Reshaping a minibinder for a Halomonas phospholipid transport protein

The target was the phospholipid transport system transporter-binding protein from Halomonas: MTRLLSQPLATLDVEQSTLRVTGDVGMTAAAELAAAGAKWLETGGEKAVGFDFSGVEKASSAVMSVLFEWLRTCKRHHIEVSAITLSAPLERLAALSELDALIHSPALTE

The starting design was a 92-residue minibinder: SGISKEELIKMYKKLIEELEKGDMTEEEAEKKIEEFRKVKNPLARQAIRATAKSYLYERKVLKNSKDEDEREEAREAPILVKLFYLFLLENN

Co-folded model of the target and the binder:
Amino acid sequence: MTRLLSQPLATLDVEQSTLRVTGDVGMTAAAELAAAGAKWLETGGEKAVGFDFSGVEKASSAVMSVLFEWLRTCKRHHIEVSAITLSAPLERLAALSELDALIHSPALTE
Amino acid sequence: SGISKEELIKMYKKLIEELEKGDMTEEEAEKKIEEFRKVKNPLARQAIRATAKSYLYERKVLKNSKDEDEREEAREAPILVKLFYLFLLENN
Repeated sequence: MTRLLSQPLATLDVEQSTLRVTGDVGMTAAAELAAAGAKWLETGGEKAVGFDFSGVEKASSAVMSVLFEWLRTCKRHHIEVSAITLSAPLERLAALSELDALIHSPALTE
Repeated sequence: SGISKEELIKMYKKLIEELEKGDMTEEEAEKKIEEFRKVKNPLARQAIRATAKSYLYERKVLKNSKDEDEREEAREAPILVKLFYLFLLENN
């Protein structure tokens, strides 16, 4: 496990080609998390990655925007997305928005 | 014969504006969805449907619920839907 960013209420870690977000992600933290993860994706040389948001306790469009920015980065750099894991609150938000089937299909990046 | 991607995105953004300013009922939202059924892009049709439903869901929760957590979650739904479907429409 490698810590890429530590904020007062949220952290970004890398483990086995997976970016893991934990904690409470507000708008300021979201921008910094997105940038740190994007930099790792752009420079890391991984051909396939995962995103793990299971440690995010609040449903938030800010944290989902982090995911979308990383998906955009993966598309630009031809990185395959092998898995996306959401916390229960984020799953509820995705389901209300009819996004859960799309998010759980890695074809979003292709 | 078809609508350009740029025109489709403009139509979608206009739908968002109408949803944000008006008291659109579920029945009225279904009529809007049917008007866009002729759009050839399946993802665009899904975007229109999901967006209308998320705004209606938010309105119902904010009208009927005093639970602050439930209300906060409902406010996030249309924001998330806009961000995600704009991303998908622009990239497909």

The site on the target was a largely helical, hydrophobic patch formed by Met64, Phe68, Leu93, Leu96, Leu99 and Leu102, accompanied by polar Ser60, Ser61 and Ser97 and charged Arg72, Lys75, Arg92 and Glu98. The binder met it with its third and fourth helices. All structures and binding effects here were computed, not measured, and could be mistaken. Each design was built on and compared with the best so far, the incumbent.

The predicted verdict on Tyr57 to Val and Leu80 to Asp in the binder was worsened binding. Tyr57 had rested on target Leu96, and Leu80 on target Met64, Leu93 and Leu99. No reliable pose emerged afterward. Burying a carboxylate among hydrophobic side chains was a likely cost, although the two substitutions were not separated.

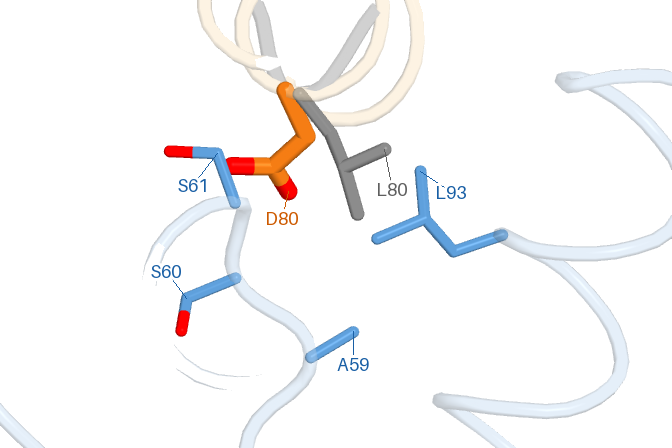
Leu80 to Asp near target Ser61 and Leu93, with the old binder laid onto the new pose, the old side chain gray, the new one orange and target residues blue. The close-ups each come from a single predicted structure, whose polar contacts are dashed; some don't hold up in repeat predictions, and the text doesn't count them.

Under Glu76 to Arg, modelled binding was worse. The glutamate had lain against target Ser60 and Leu93 and hydrogen bonded to both the backbone and side chain of target Ser61. With arginine, the binder's placement became uncertain, plausibly because this longer, positive side chain cannot accept those bonds.

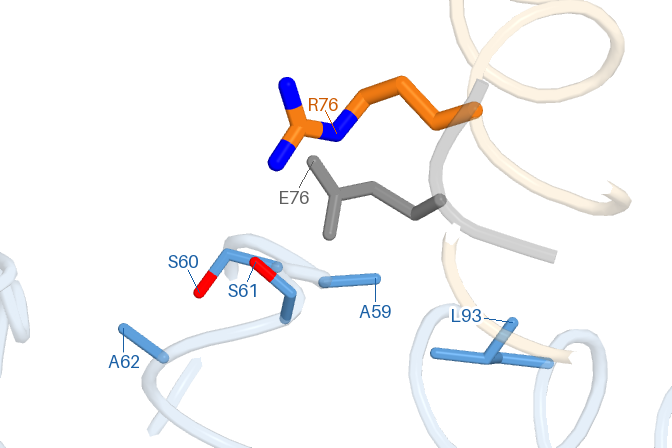
Glu76 to Arg beside target Ser60, Ser61 and Leu93.

The binder was next altered by Ala50 to Asn, and its predicted grip stayed about as it was. Alanine had sat against target Glu98, which asparagine only grazed. Binder Gln46 lost its hydrogen bond to that residue's backbone, and binder Tyr57 left target Leu96, suggesting that these third-helix contacts had some slack.

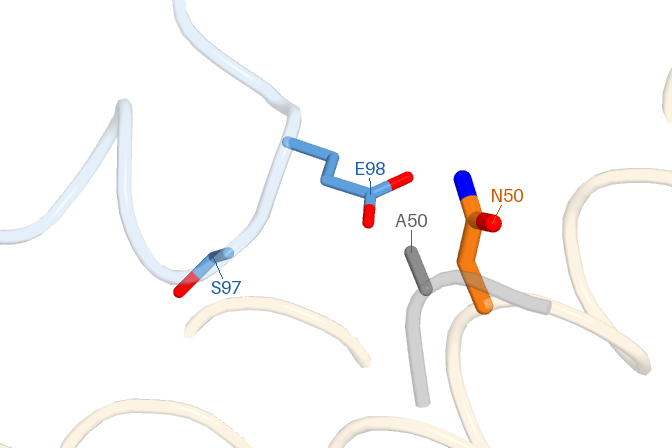
Ala50 to Asn beside target Ser97 and Glu98.

The computed outcome for Leu80 to Tyr, set against the incumbent, was a wash. The ring kept leucine's contacts with target Met64, Leu93 and Leu99 and also reached target Ala94, while neighbouring contacts shuffled. There was apparently room for an aromatic group but no reward for it, so the starting design stayed.

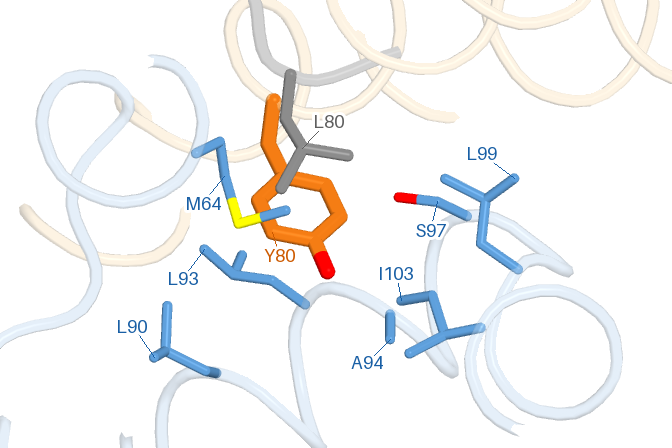
Leu80 to Tyr among target Met64, Leu93, Ala94 and Leu99.

The Val81 to Ala design looked like an improvement in the prediction, and became the incumbent. Valine had pressed on target Ser97, whereas alanine scarcely reached it. Binder Leu80 now met that serine, binder Phe87 met target Phe68, and binder Glu90 formed a salt bridge with target Arg72. In exchange, binder Arg49 lost its bridge to target Glu98 and binder Tyr85 left target Leu99. Trimming a branched side chain may have let the fourth helix seat more comfortably.

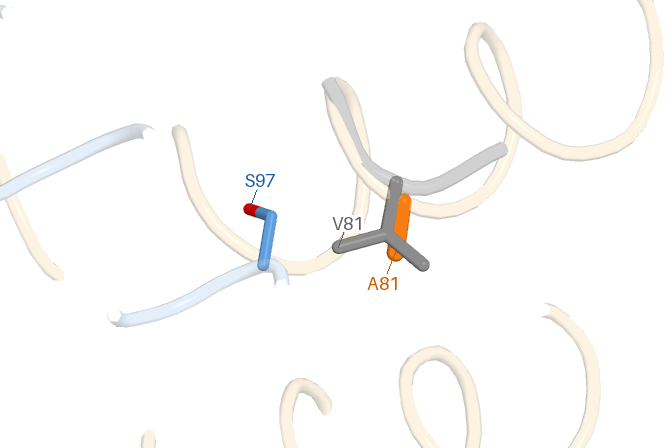
Val81 to Ala opposite target Ser97.

Were the binder to take on Lys53 to Arg, Leu80 to Ala and Phe84 to Tyr, the predicted result would be a loss of binding. Arg53 did not keep lysine's salt bridge to target Glu98, and Ala80 retained only target Leu93 from leucine's broad footprint. Tyr84 held the same partners as phenylalanine, target Phe68, Leu99 and Leu102. The polar links from binder Gln46 and Glu90 also went, and no single substitution could be blamed.

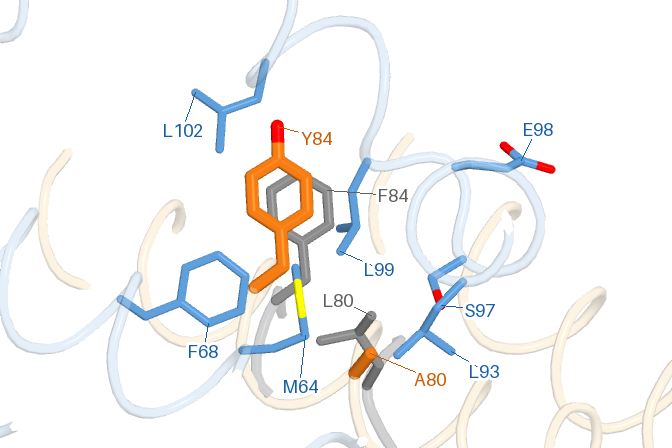
Leu80 to Ala and Phe84 to Tyr among target Met64, Phe68, Leu93, Leu99 and Leu102.

For Gln46 to Arg, Glu73 to Leu and Ala77 to Asp, the computed verdict was greatly worsened binding. In the incumbent, Gln46 had bonded to the backbone of target Glu98, Glu73 had paired with target Arg92, and the backbone of Ala77 had bonded to target Ser97. The new design had no dependable pose. Removing a salt bridge and crowding a close approach with a charge could both have contributed.

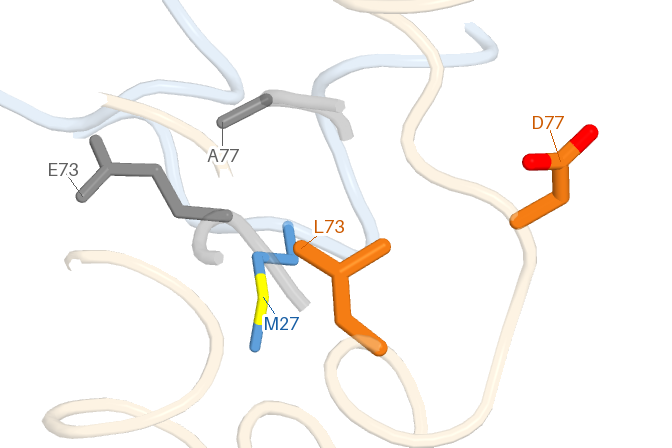
Glu73 to Leu and Ala77 to Asp with target Met27, the old binder laid onto the new pose.

Under Ala81 to Ile, Phe84 to Gln and Glu90 to Gln, predicted binding was far worse, and the binder could not be placed with confidence. The design put bulk back opposite target Ser97, took the ring away from target Phe68, Leu99 and Leu102, and neutralised the partner of target Arg72. Any of these might have hurt.

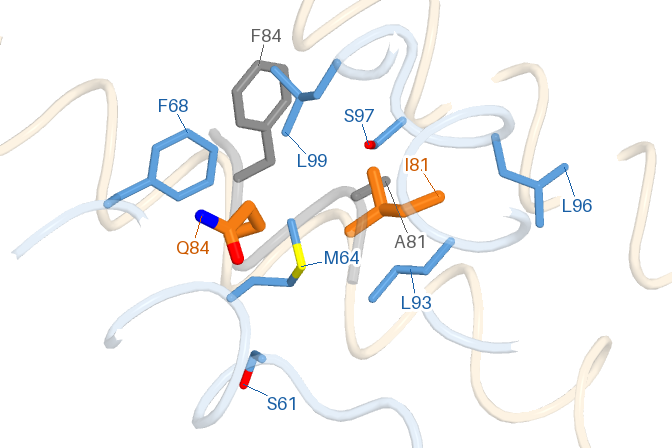
Phe84 to Gln and Ala81 to Ile near target Phe68, Ser97 and Leu99, the old binder laid onto the new pose.

The binder was then altered by Ala81 to Gln alone, and its modelled grip loosened sharply. Alanine's light touch on target Ser97 gave way to a complex with no trustworthy arrangement. With alanine ahead of valine and far ahead of glutamine, the simplest reading was that position 81 had very little room.

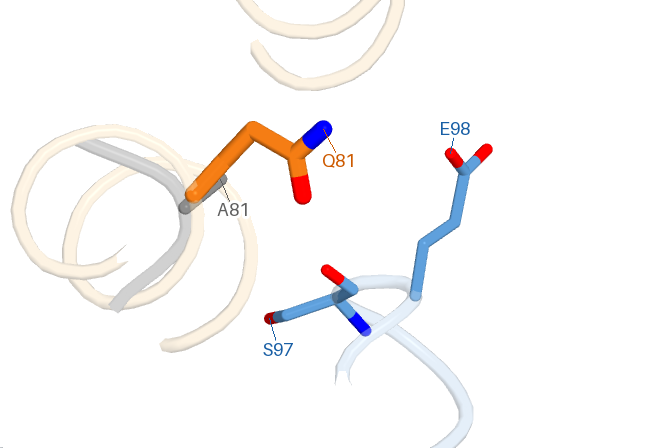
Ala81 to Gln beside target Ser97 and Glu98.

The predicted outcome for Glu76 to Gln was a draw with the incumbent, which kept its place. Glutamine preserved the packing against target Ser60 and Leu93 and the hydrogen bonds to target Ser61. Taken with the arginine result, this suggested that shape and an accepting oxygen mattered more here than negative charge.

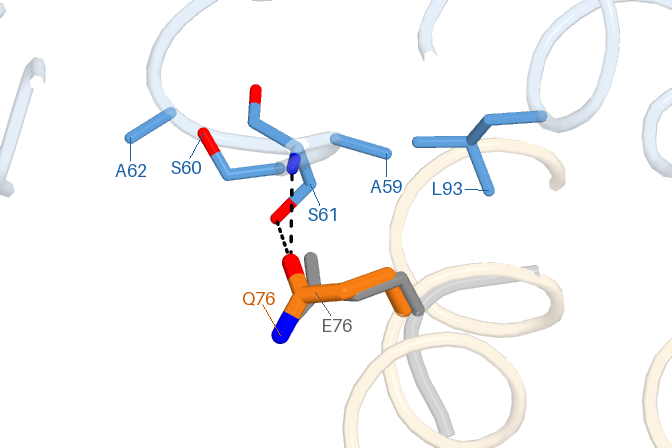
Glu76 to Gln beside target Ser60, Ser61 and Leu93.

The design with Tyr57 to Trp, Leu83 to Phe and Asn91 to His looked like a wash in the prediction and was not carried forward. Trp57 only brushed target Leu96, where tyrosine had packed. Phe83 stayed on target Phe68, and His91 stayed on target Lys75 but without the backbone hydrogen bond. Elsewhere, gains and losses appeared to cancel.

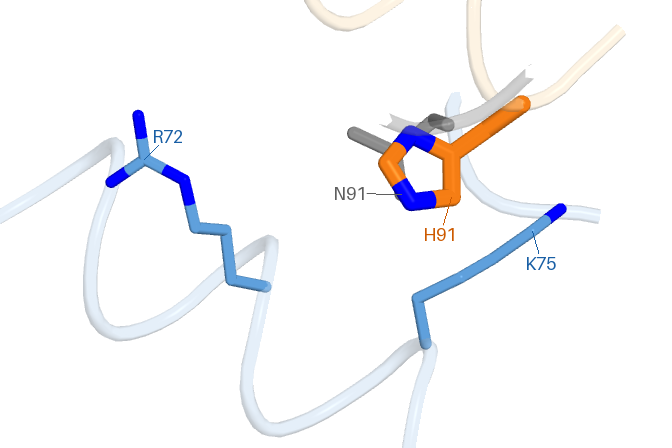
Asn91 to His near target Arg72 and Lys75.

Were the binder to adopt Glu76 to His, Leu83 to Phe and Phe84 to Arg, the expected result would be a large loss of binding. No credible pose remained. Phe83 had just been tolerated in other company, so suspicion fell on histidine disturbing the bonds to target Ser61, or on arginine bringing charge to target Phe68, Leu99 and Leu102.

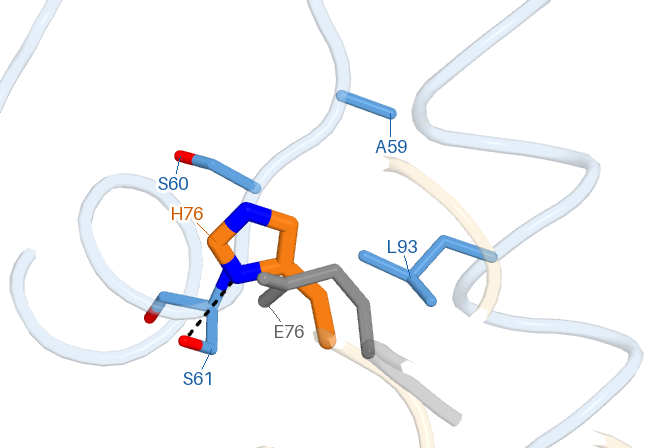
Glu76 to His near target Ser60, Ser61 and Leu93, the old binder laid onto the new pose.

The predicted verdict on Lys53 to Arg, Glu72 to Arg and Leu80 to Ala was greatly improved binding, making this the incumbent. Arg53 kept the salt bridge to target Glu98 this time. Binder position 72 traded a faint contact with target Lys58 for one with target Ala59, and Ala80 merely skimmed the surface that leucine had covered. Binder Ala77 gained target Leu96 as binder Glu73 left it, and binder Leu83 gained target Ser65.

A flatter helix face may have fitted better, but Arg53 and Ala80 had also appeared in a losing design, which carried Tyr84 and retained Glu72. The contacts did not explain so large a difference.

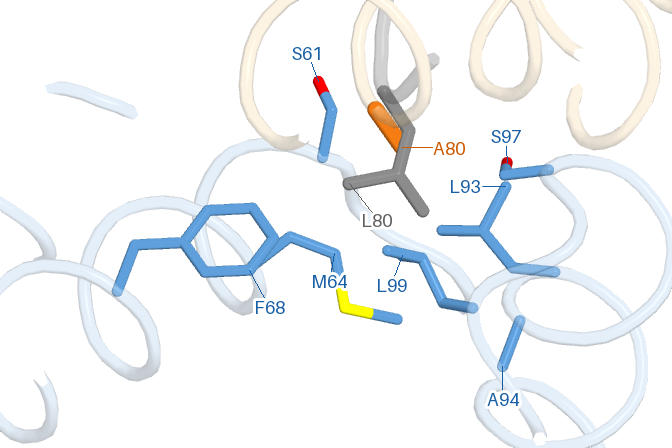
Leu80 to Ala facing target Ser61, Met64, Phe68, Leu93, Ser97 and Leu99.

Under Ser54 to Leu, Leu83 to Met and Phe84 to Tyr, computed binding was worse. Yet each new side chain touched more: Leu54 settled on target Leu96, Met83 added target Met64, and Tyr84 added target Glu98. Meanwhile binder Gln46 and Ala50 lost their hold on that glutamate, and binder Leu43 left target Leu108. The added bulk may have nudged the third helix away.

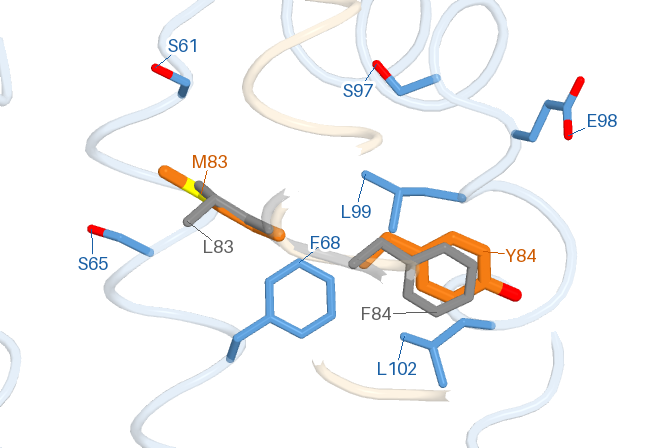
Phe84 to Tyr and Leu83 to Met among target Ser65, Phe68, Glu98, Leu99 and Leu102.

The binder was altered by Ala44 to Ile and Phe84 to Tyr. Its predicted grip tightened, and both substitutions were kept. Neither residue at position 44 had a lasting target contact, and Tyr84 retained target Phe68, Leu99 and Leu102. Binder Ala80 settled onto target Leu93, while binder Leu43 left target Leu108. These small shifts offered no clear cause, and Tyr84, never tried alone, could not take the credit.

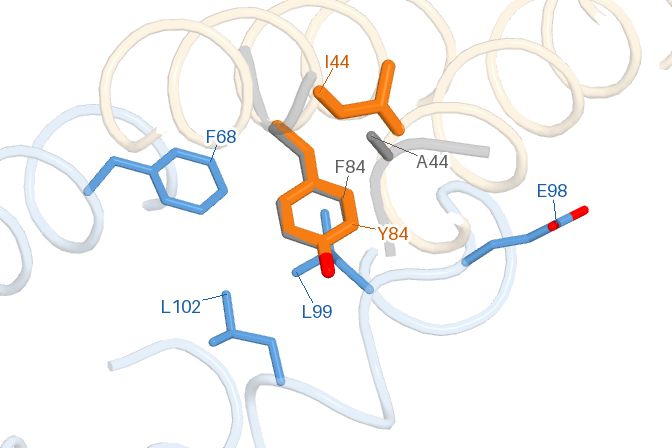
Phe84 to Tyr and Ala44 to Ile, with target Phe68, Glu98, Leu99 and Leu102.

The modelled outcome for Ala50 to Arg, Glu76 to Trp and Ala77 to Met, against the incumbent, was a heavy loss. The binder took a different pose, with Trp76 on target Phe68 and Arg72 instead of at target Ser61. Arg50 and Met77 found no stable partners, whereas the alanines had met target Glu98, Leu96 and Ser97. The larger side chains probably could not fit the original arrangement.

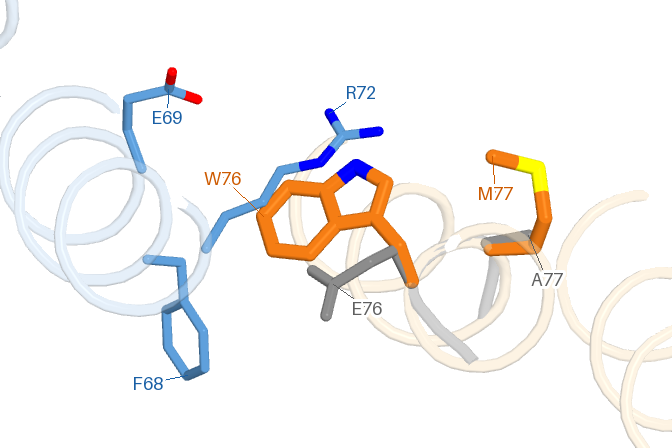
Glu76 to Trp and Ala77 to Met with target Phe68, Glu69 and Arg72, the old binder laid onto the new pose.

The best design overall carried Ala44 to Ile, Lys53 to Arg, Glu72 to Arg, Leu80 to Ala, Val81 to Ala and Phe84 to Tyr. It had a confidently modelled interface and was predicted to bind far better than the start: SGISKEELIKMYKKLIEELEKGDMTEEEAEKKIEEFRKVKNPLIRQAIRATARSYLYERKVLKNSKDEDERREAREAPIAAKLYYLFLLENN

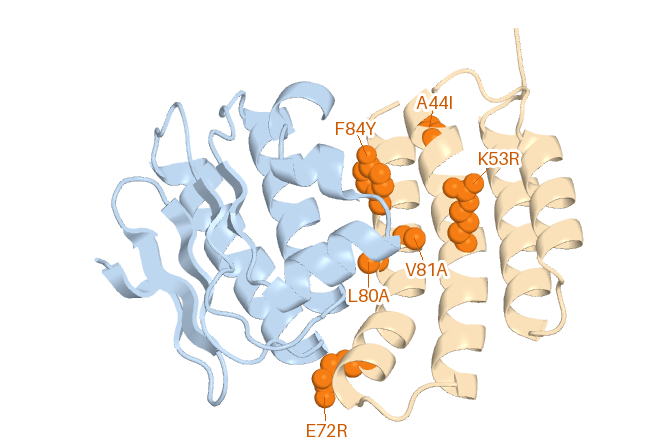
The final complex, with the target pale blue, the binder pale orange and side chains that differ from the start as orange spheres.

Against this target, the predictions favored a fourth helix with a low-profile centre: alanines at binder positions 77, 80 and 81, facing target Leu93, Leu96 and Ser97. The evidence for smallness was cleanest at 81, while 80 also accepted leucine or tyrosine and depended on context. Further along, they favored hydrophobic cover for target Phe68 from binder Leu83, Phe87 and a phenylalanine or tyrosine at 84, which also reached target Leu99 and Leu102.

Around that core, the favored designs placed glutamate or glutamine at binder position 76 for target Ser61, a positive residue at 53 for target Glu98, and glutamates at 73 and 90 for target Arg92 and Arg72, although those salt bridges were never tested singly. The clearest things to avoid were arginine at 76 and bulk at 81. On the weaker evidence of combined substitutions, the predictions also disfavored charge at 80, rings at 76, larger residues at 77, and trading the ring at 84 for a flexible polar side chain.